Mutating a nanobody against a Bacteroidota N-acetyltransferase domain-containing protein

The target was an N-acetyltransferase domain-containing protein from Bacteroidota: MKEEFLTIPLVKNETDHQYEITIDGSKAFITYRENPAMITLLHTEVEPALQGNGASTAVIEKTLDAIEQSGKKLNPLCPLVVAYIKRHPEWKRIVTEQSKSLD

The starting nanobody was: QVQLQESGGGLVQAGGSLRLSCAASGYTSSILAMGWYRQAPGKEREFVAAITRSGTTNYADSVKGRFTISRDNAKNTVYLQMNSLKPEDTAVYYCAALLEGRFYFSYWGQGTQVTVSS

Here is the predicted structure of the unmutated complex.
């Protein structure tokens, strides 16, 4: 994660069902579904002003950390999250058993 | 293994100023950023300000222009200068640390009360 993103708070928006960060009025976010044991990450979107500056990586990393701290397991359906976990396989520690076959 | 100690809270009149301090001790080399959150009665904890080791800052919109965060790296201490205080700023202020291996603030001090009277 770039240093500039360290100070940016992660918001769990329960109305719109997304984890999000906001930088200078522009948003990067990951939509989710949730049950008591698991959070499923569905879709990642980065508004145009934030494209190419590492904001998708930042929101993914913050979201994975937040899910781990919640004690829930991850079901990663979002392609960007899947690709991130392939590059950082240590995050498989929070992935549900049915999803651990990420290739 | 990191300890955070807040100080500087108290009672102040509206329009006044306070300076909060948070001293970090223990394994302080693991601290990537420090900051402040606050929680008013009946409300959720909210972000106030943060600063990285290199001095990059971020502020909540509600405090921009009134609050200034700063850091003394030699003392492992961050400061929050709070000017033009309003009754809405009344809260318990928590020092927070972002530790190595983490990606958001998850380590907290015990908090210091700030009360702004009209």
């Amino acid at each position: 994660m770039k240093e500039e993103f360290l100070t940016i708070p992660l918001v769990k928006n329960e109305t719109d069902h997304q984890y999000e960060i906001t930088i200078d009025g522009s948003k990067a976010f990951i939509t989710y579904r949730e049950n008591p044991a698991m959070i499923t990450l569905l879709h990642t979107e980065v508004e145009p002003a934030l494209q190419g500056n590492g904001a998708s990586t930042a929101v993914i990393e913050k979201t994975l950390d937040a899910i781990e701290q919640s004690g829930k397991k991850l079901n990663p359906l979002c392609p960007l999250v899947v690709a991130y976990i392939k590059r950082h396989p240590e995050w498989k520690r929070i992935v549900t058993e049915q999803s651990k076959s990420l290739d | 293994q990191v300890q955070l100690q807040e100080s500087g809270g108290g009672l102040v009149q509206a329009g006044g100023s306070l300076r909060l301090s948070c001293a970090a001790s223990g394994y302080t080399s693991s601290i990537l950023a420090m900051g402040w959150y606050r929680q008013a009665p009946g409300k959720e904890r909210e972000f106030v300000a943060a600063i990285t080791r290199s001095g990059t800052t971020n502020y909540a919109d509600s405090v921009k222009g009134r609050f200034t965060i700063s850091r003394d790296n030699a003392k492992n201490t961050v400061y929050l200068q709070m000017n033009s205080l309003k009754p809405e700023d009344t809260a318990v202020y928590y020092c927070a640390a972002l530790l190595e291996g983490r990606f958001y603030f998850s380590y907290w001090g015990q908090g210091t009360q700030v009360t702004v009277s009209s």

All structures and binding effects described here were predicted computationally, and none was measured.

1. The first round tried F103->L in the nanobody's CDR3 loop. The phenylalanine lay against target residues M1, E61, K62, D65 and W91, with backbone hydrogen bonds to K62 and D65. Predicted affinity fell sharply, and the starting design remained the parent sequence. The mutant could not be placed reliably on the target, leaving the cause unclear.

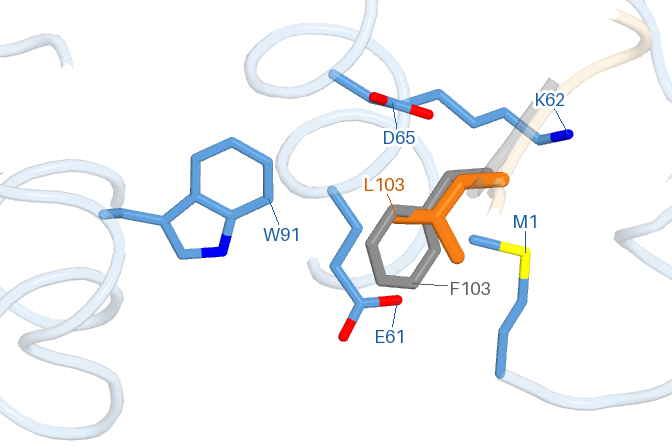
F103->L near target M1, E61, K62, D65 and W91, with the old side chain gray, the new one orange and target residues blue. Dashes in these pictures mark polar contacts in a single prediction; only those that persist from model to model count as bonds in the text.

2. R102->K changed a CDR3 arginine that formed a salt bridge with target D65 and also touched Q69. The mutant underperformed in silico and was dropped. Lysine kept the salt bridge but lost Q69, suggesting that arginine's longer reach mattered alongside its charge.

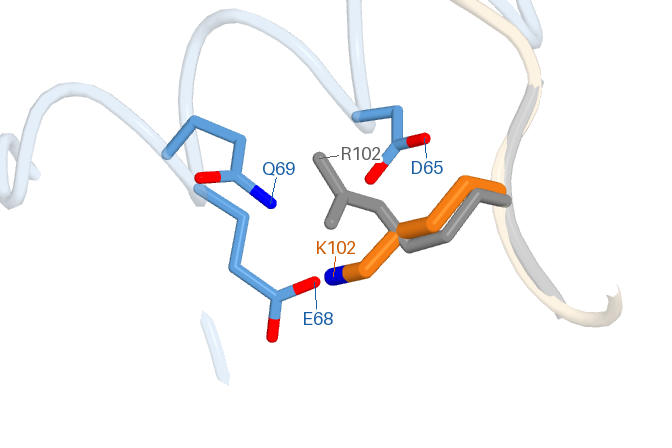
R102->K beside target D65, E68 and Q69.

3. This round paired T52->I in CDR2 with R102->K. The threonine hydrogen-bonded to target E3 and touched L6, while the arginine met target D65 and Q69. Predicted affinity fell steeply. No dependable binding mode emerged; losing the threonine hydroxyl may have added to the cost of lysine.

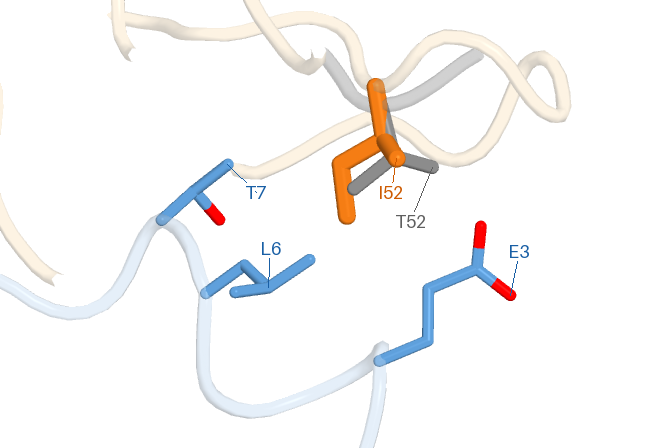
T52->I near target E3, L6 and T7.

4. F103->W enlarged the ring lying among target M1, E61, K62, D65 and W91. It underperformed the parent sequence in silico by a wide margin. The complex was too uncertain to interpret, but keeping an aromatic ring was evidently not enough.

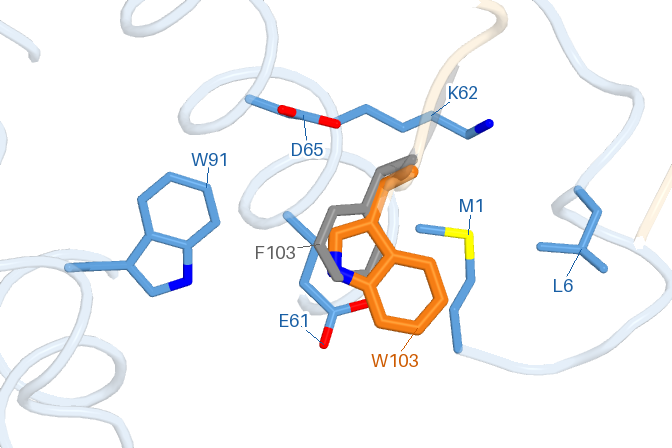
F103->W among target M1, L6, E61, K62, D65 and W91.

5. L98->T replaced a CDR3 leucine that rested against target L6. Predicted affinity fell. The shorter, more polar threonine only grazed L6, probably weakening a useful hydrophobic contact.

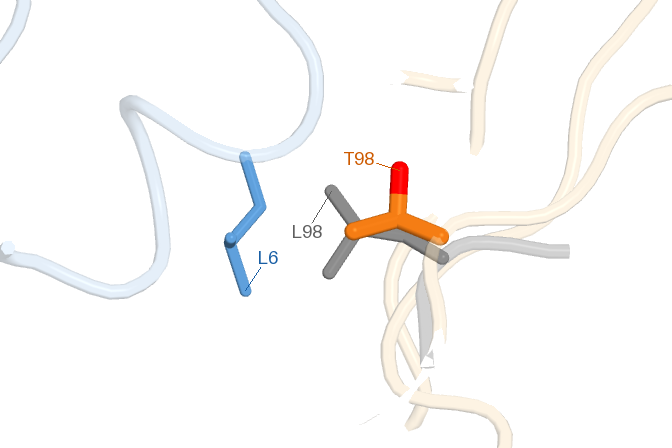
L98->T beside target L6.

6. R102->S put a small, neutral residue in place of the arginine contacting target D65 and Q69. The result was a large fall in predicted affinity, with no trustworthy model of the complex. Serine has neither arginine's charge nor its reach, which may explain why it fared worse than lysine.

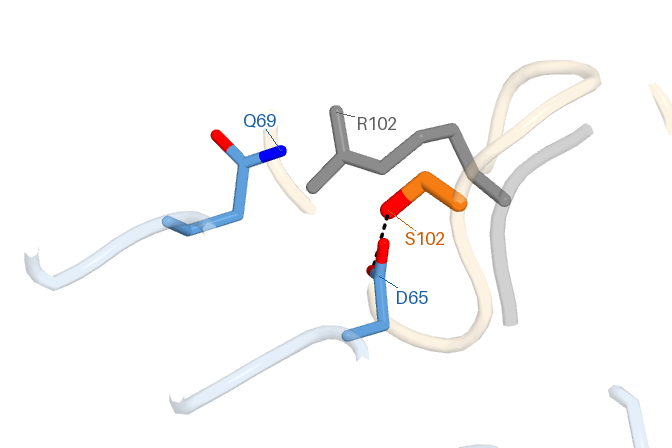
R102->S near target D65 and Q69.

7. T52->V and S54->R changed CDR2 residues that each hydrogen-bonded to target E3, with the threonine also touching target L6. The pair underperformed badly in silico. Its position on the target was unresolved, though removing both hydroxyls near the glutamate was a plausible cause.

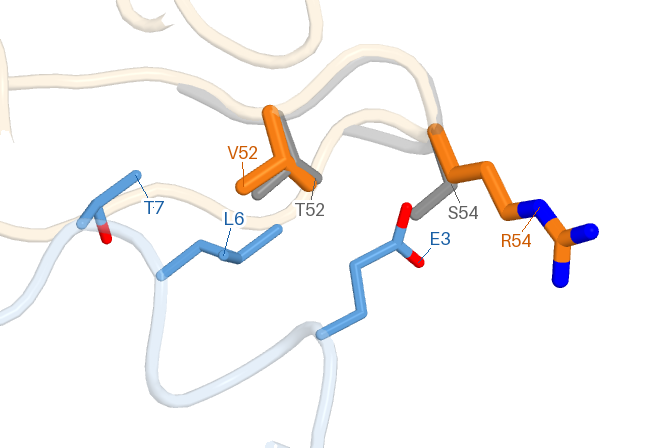
T52->V and S54->R near target E3, L6 and T7.

8. T56->I altered a CDR2 threonine that only brushed target E3, E4 and T7. Predicted affinity rose, and the mutant became the parent sequence. Isoleucine settled against E3 and E4, although nanobody T52 lost its contact with target L6. Glutamates have nonpolar carbons beneath their charged tips, and the larger side chain probably covered these better.

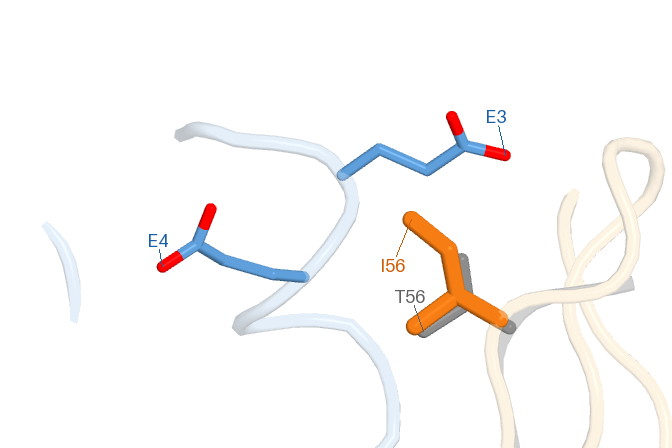
T56->I beside target E3 and E4.

9. F103->Q exchanged the ring touching target M1, E61, K62, D65 and W91 for a polar amide. Predicted affinity fell far below that of the new parent sequence. Glutamine kept the backbone hydrogen bonds and most of the packing, but lost W91, while nanobody R102 stopped packing against target D65. Either loss may have contributed in this background.

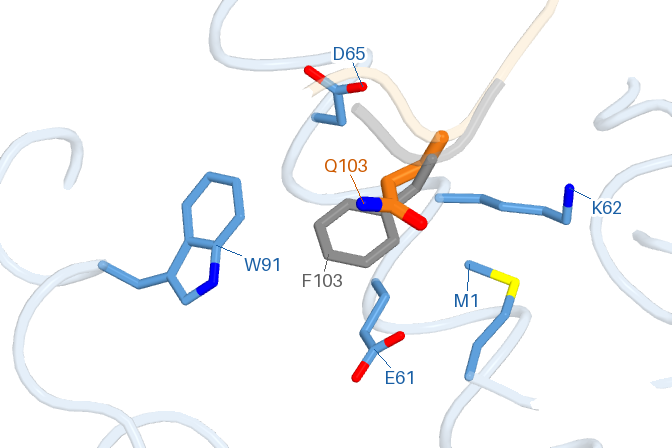
F103->Q among target M1, E61, K62, D65 and W91.

10. F103->R and Y104->R replaced that same phenylalanine and its CDR3 neighbor, a tyrosine lying against target D65, A66 and Q69. The double mutant outperformed in silico and was carried forward. R103 lost target W91 but formed a salt bridge with E61. R104 formed one with target D65 and also packed against L10, K62 and A66. Positive charge plausibly suited this acidic stretch of helix, though the round could not separate the mutations' effects.

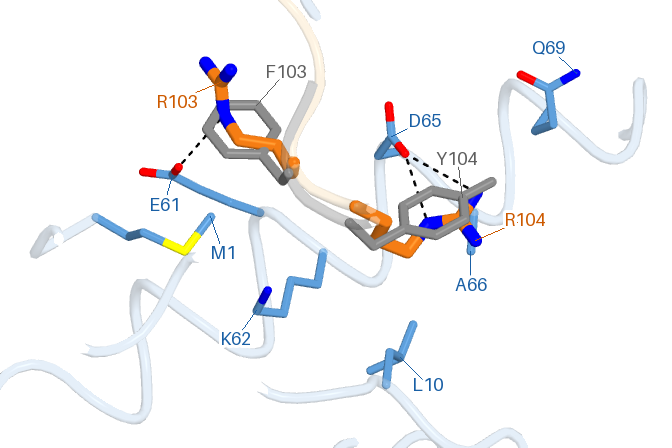
F103->R and Y104->R near target M1, L10, E61, K62, D65, A66 and Q69.

11. R103->E and R104->K changed the arginines paired with target E61 and D65, respectively. Predicted affinity fell heavily, and no reliable bound arrangement was found. A glutamate facing acidic residues could be repelled, but the lysine might also have contributed.

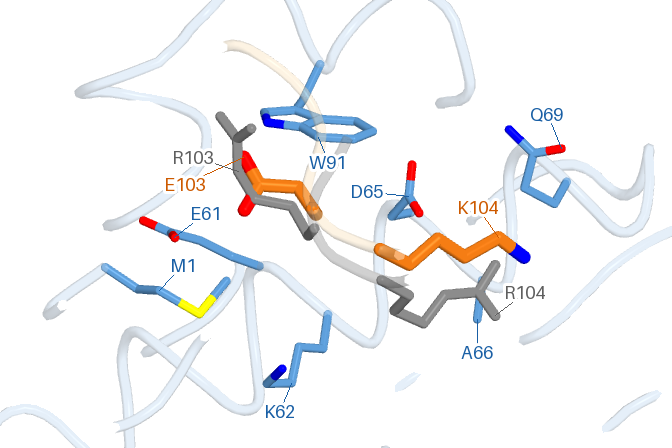
R103->E and R104->K near target E61, K62, D65 and A66.

12. R103->S shortened the side chain that bridged to target E61 and touched M1, K62 and D65. Predicted affinity was essentially unchanged, and the parent sequence kept arginine. Serine lost the salt bridge and M1, but nanobody positions 103 and 104 both gained backbone hydrogen bonds to target D65. The salt bridge therefore looked dispensable here, perhaps because the backbone compensated.

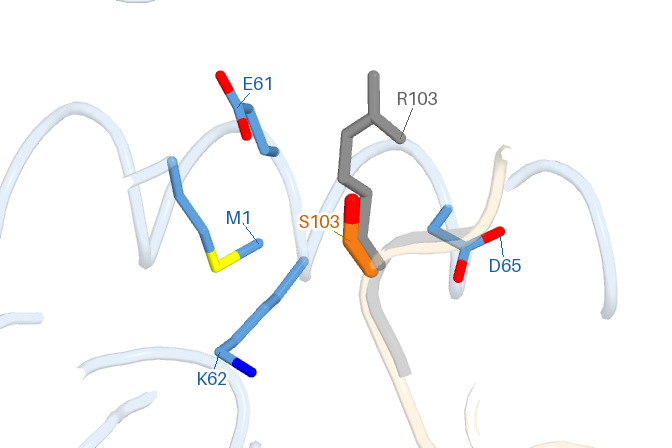
R103->S beside target M1, E61, K62 and D65.

13. T52->S removed a methyl group from the threonine that touched and hydrogen-bonded to target E3. The mutant performed about level with the parent sequence in silico and was not adopted. Serine preserved both interactions, suggesting that the hydroxyl mattered more than the methyl.

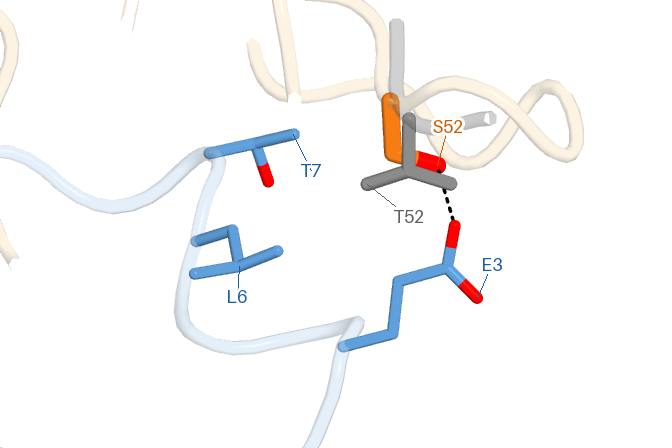
T52->S near target E3, L6 and T7.

14. N58->Y came with R104->M. The CDR2 asparagine hydrogen-bonded to the backbone of target T7 and touched I8, while the arginine contacted target L10, K62, D65 and A66. Together they caused a steep fall in predicted affinity. Tyrosine made little contact, methionine retained only L10 and A66, and nanobody T52 lost its hydrogen bond to target E3. Contacts from nanobody F47 and A50 changed too, suggesting a wider shift that could not be assigned to either mutation.

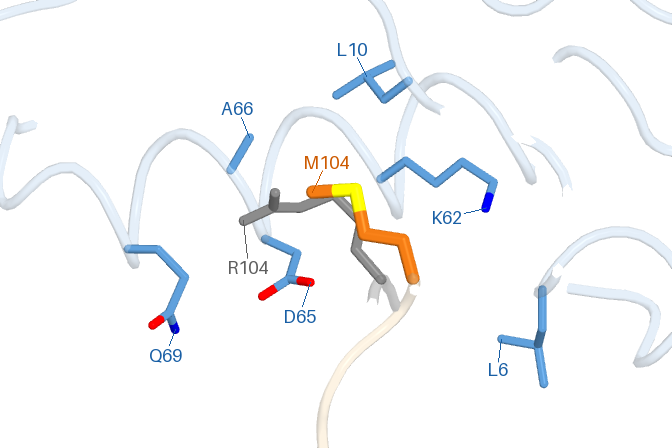
R104->M among target L6, L10, K62, D65, A66 and Q69.

15. I56->L and R104->H changed the isoleucine against target E3 and E4 and the arginine spanning target L10, K62, D65 and A66. This combination greatly underperformed in silico. Leucine kept its predecessor's partners, whereas histidine touched only D65, with a hydrogen bond replacing the salt bridge. That pointed toward histidine as the cause without isolating it.

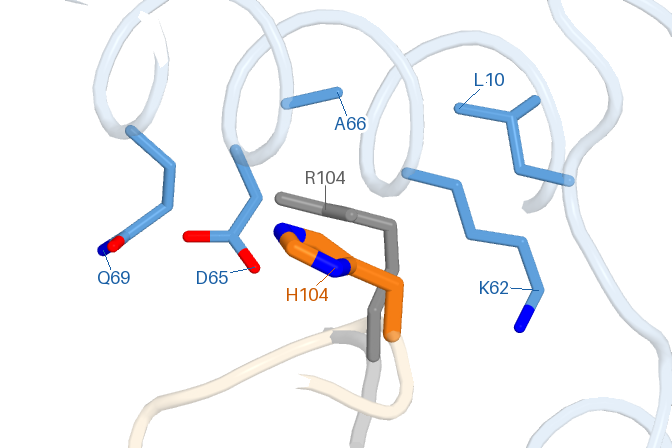
R104->H near target L10, K62, D65, A66 and Q69.

16. R104->Y restored the original tyrosine in place of the arginine that bridged to target D65 and touched L10, K62 and A66. Predicted affinity fell, so arginine stayed. Tyrosine lay against D65 and A66 but lost L10, K62 and the salt bridge. The flat ring may have fitted this site less well than an aliphatic chain.

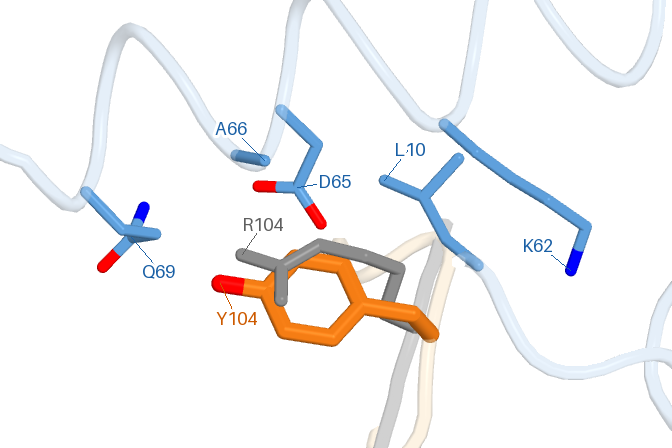
R104->Y near target L10, K62, D65, A66 and Q69.

17. R102->H and F105->I changed two CDR3 residues: the arginine bonded to target D65 and Q69, and a phenylalanine against target T7. The mutant underperformed severely in silico. Neither replacement held a consistent contact, and nanobody R103 ended up near the like-charged target R93. Lost contacts and repulsion were both plausible causes, with each mutation's share unknown.

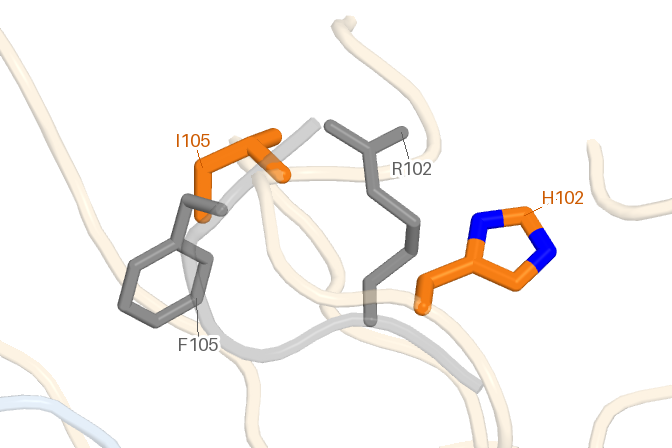
R102->H and F105->I, with the old nanobody overlaid on the new pose and no target residue close enough to draw.

18. R104->I put a branched hydrophobic residue where arginine paired with target D65 and touched L10, K62 and A66. Predicted affinity rose, and the mutation was kept. Isoleucine retained all of that packing without the salt bridge, and nanobody positions 103 and 104 gained backbone hydrogen bonds to target D65. A snug fit apparently mattered more than charge here, even with the nanobody's framework E44 now near the like-charged target E14.

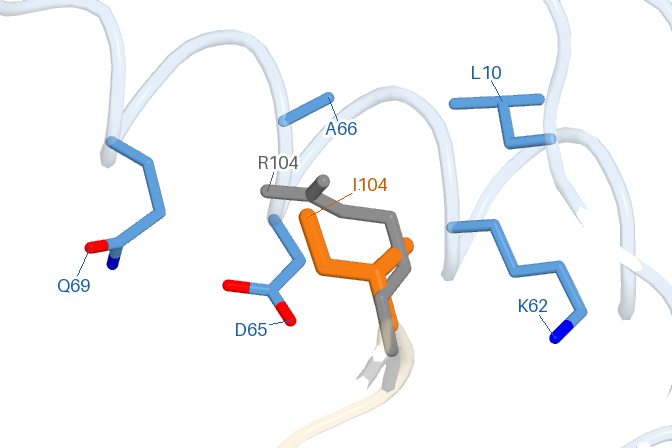
R104->I among target L10, K62, D65, A66 and Q69.

The best design carried T56->I, F103->R and Y104->I, had a confidently modelled interface, and far outperformed the starting nanobody in silico: QVQLQESGGGLVQAGGSLRLSCAASGYTSSILAMGWYRQAPGKEREFVAAITRSGITNYADSVKGRFTISRDNAKNTVYLQMNSLKPEDTAVYYCAALLEGRRIFSYWGQGTQVTVSS

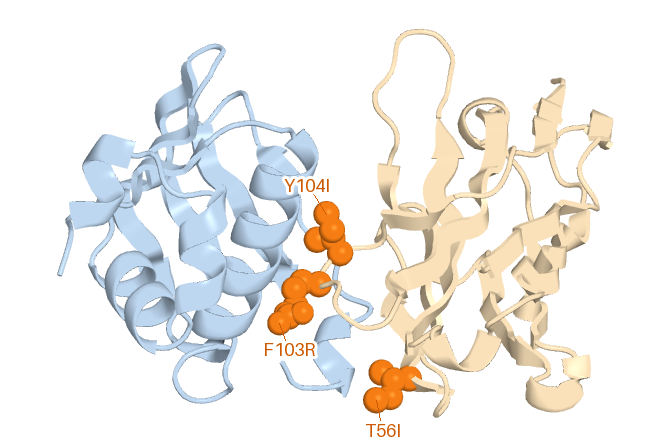
The whole final complex, with the target pale blue, the nanobody pale orange and side chains that differ from the start as orange spheres.

The predictions favor a binder that holds both the target's N-terminal stretch and its helix from E61 to Q69. For the first, they favor small hydroxyl side chains at nanobody positions 52 and 54 facing target E3, isoleucine at 56 against target E3 and E4, and leucine at 98 against target L6. Nanobody N58 bonds to the target backbone at T7, with the nanobody's F47 and A50 packing nearby.

Along the helix, they favor arginine at nanobody position 102 to reach target D65 and Q69, and isoleucine over arginine or tyrosine at 104, against target L10, K62, D65 and A66. Position 103 appears to depend on its neighbor: phenylalanine beat leucine, tryptophan and glutamine beside Y104, while arginine and serine were comparable beside R104. The predictions argue against shortening residues 98 or 102. Less certainly, because these mutations came in pairs, they also discourage removing the hydroxyls at 52 and 54, a bulky ring at 58 and negative charge at 103.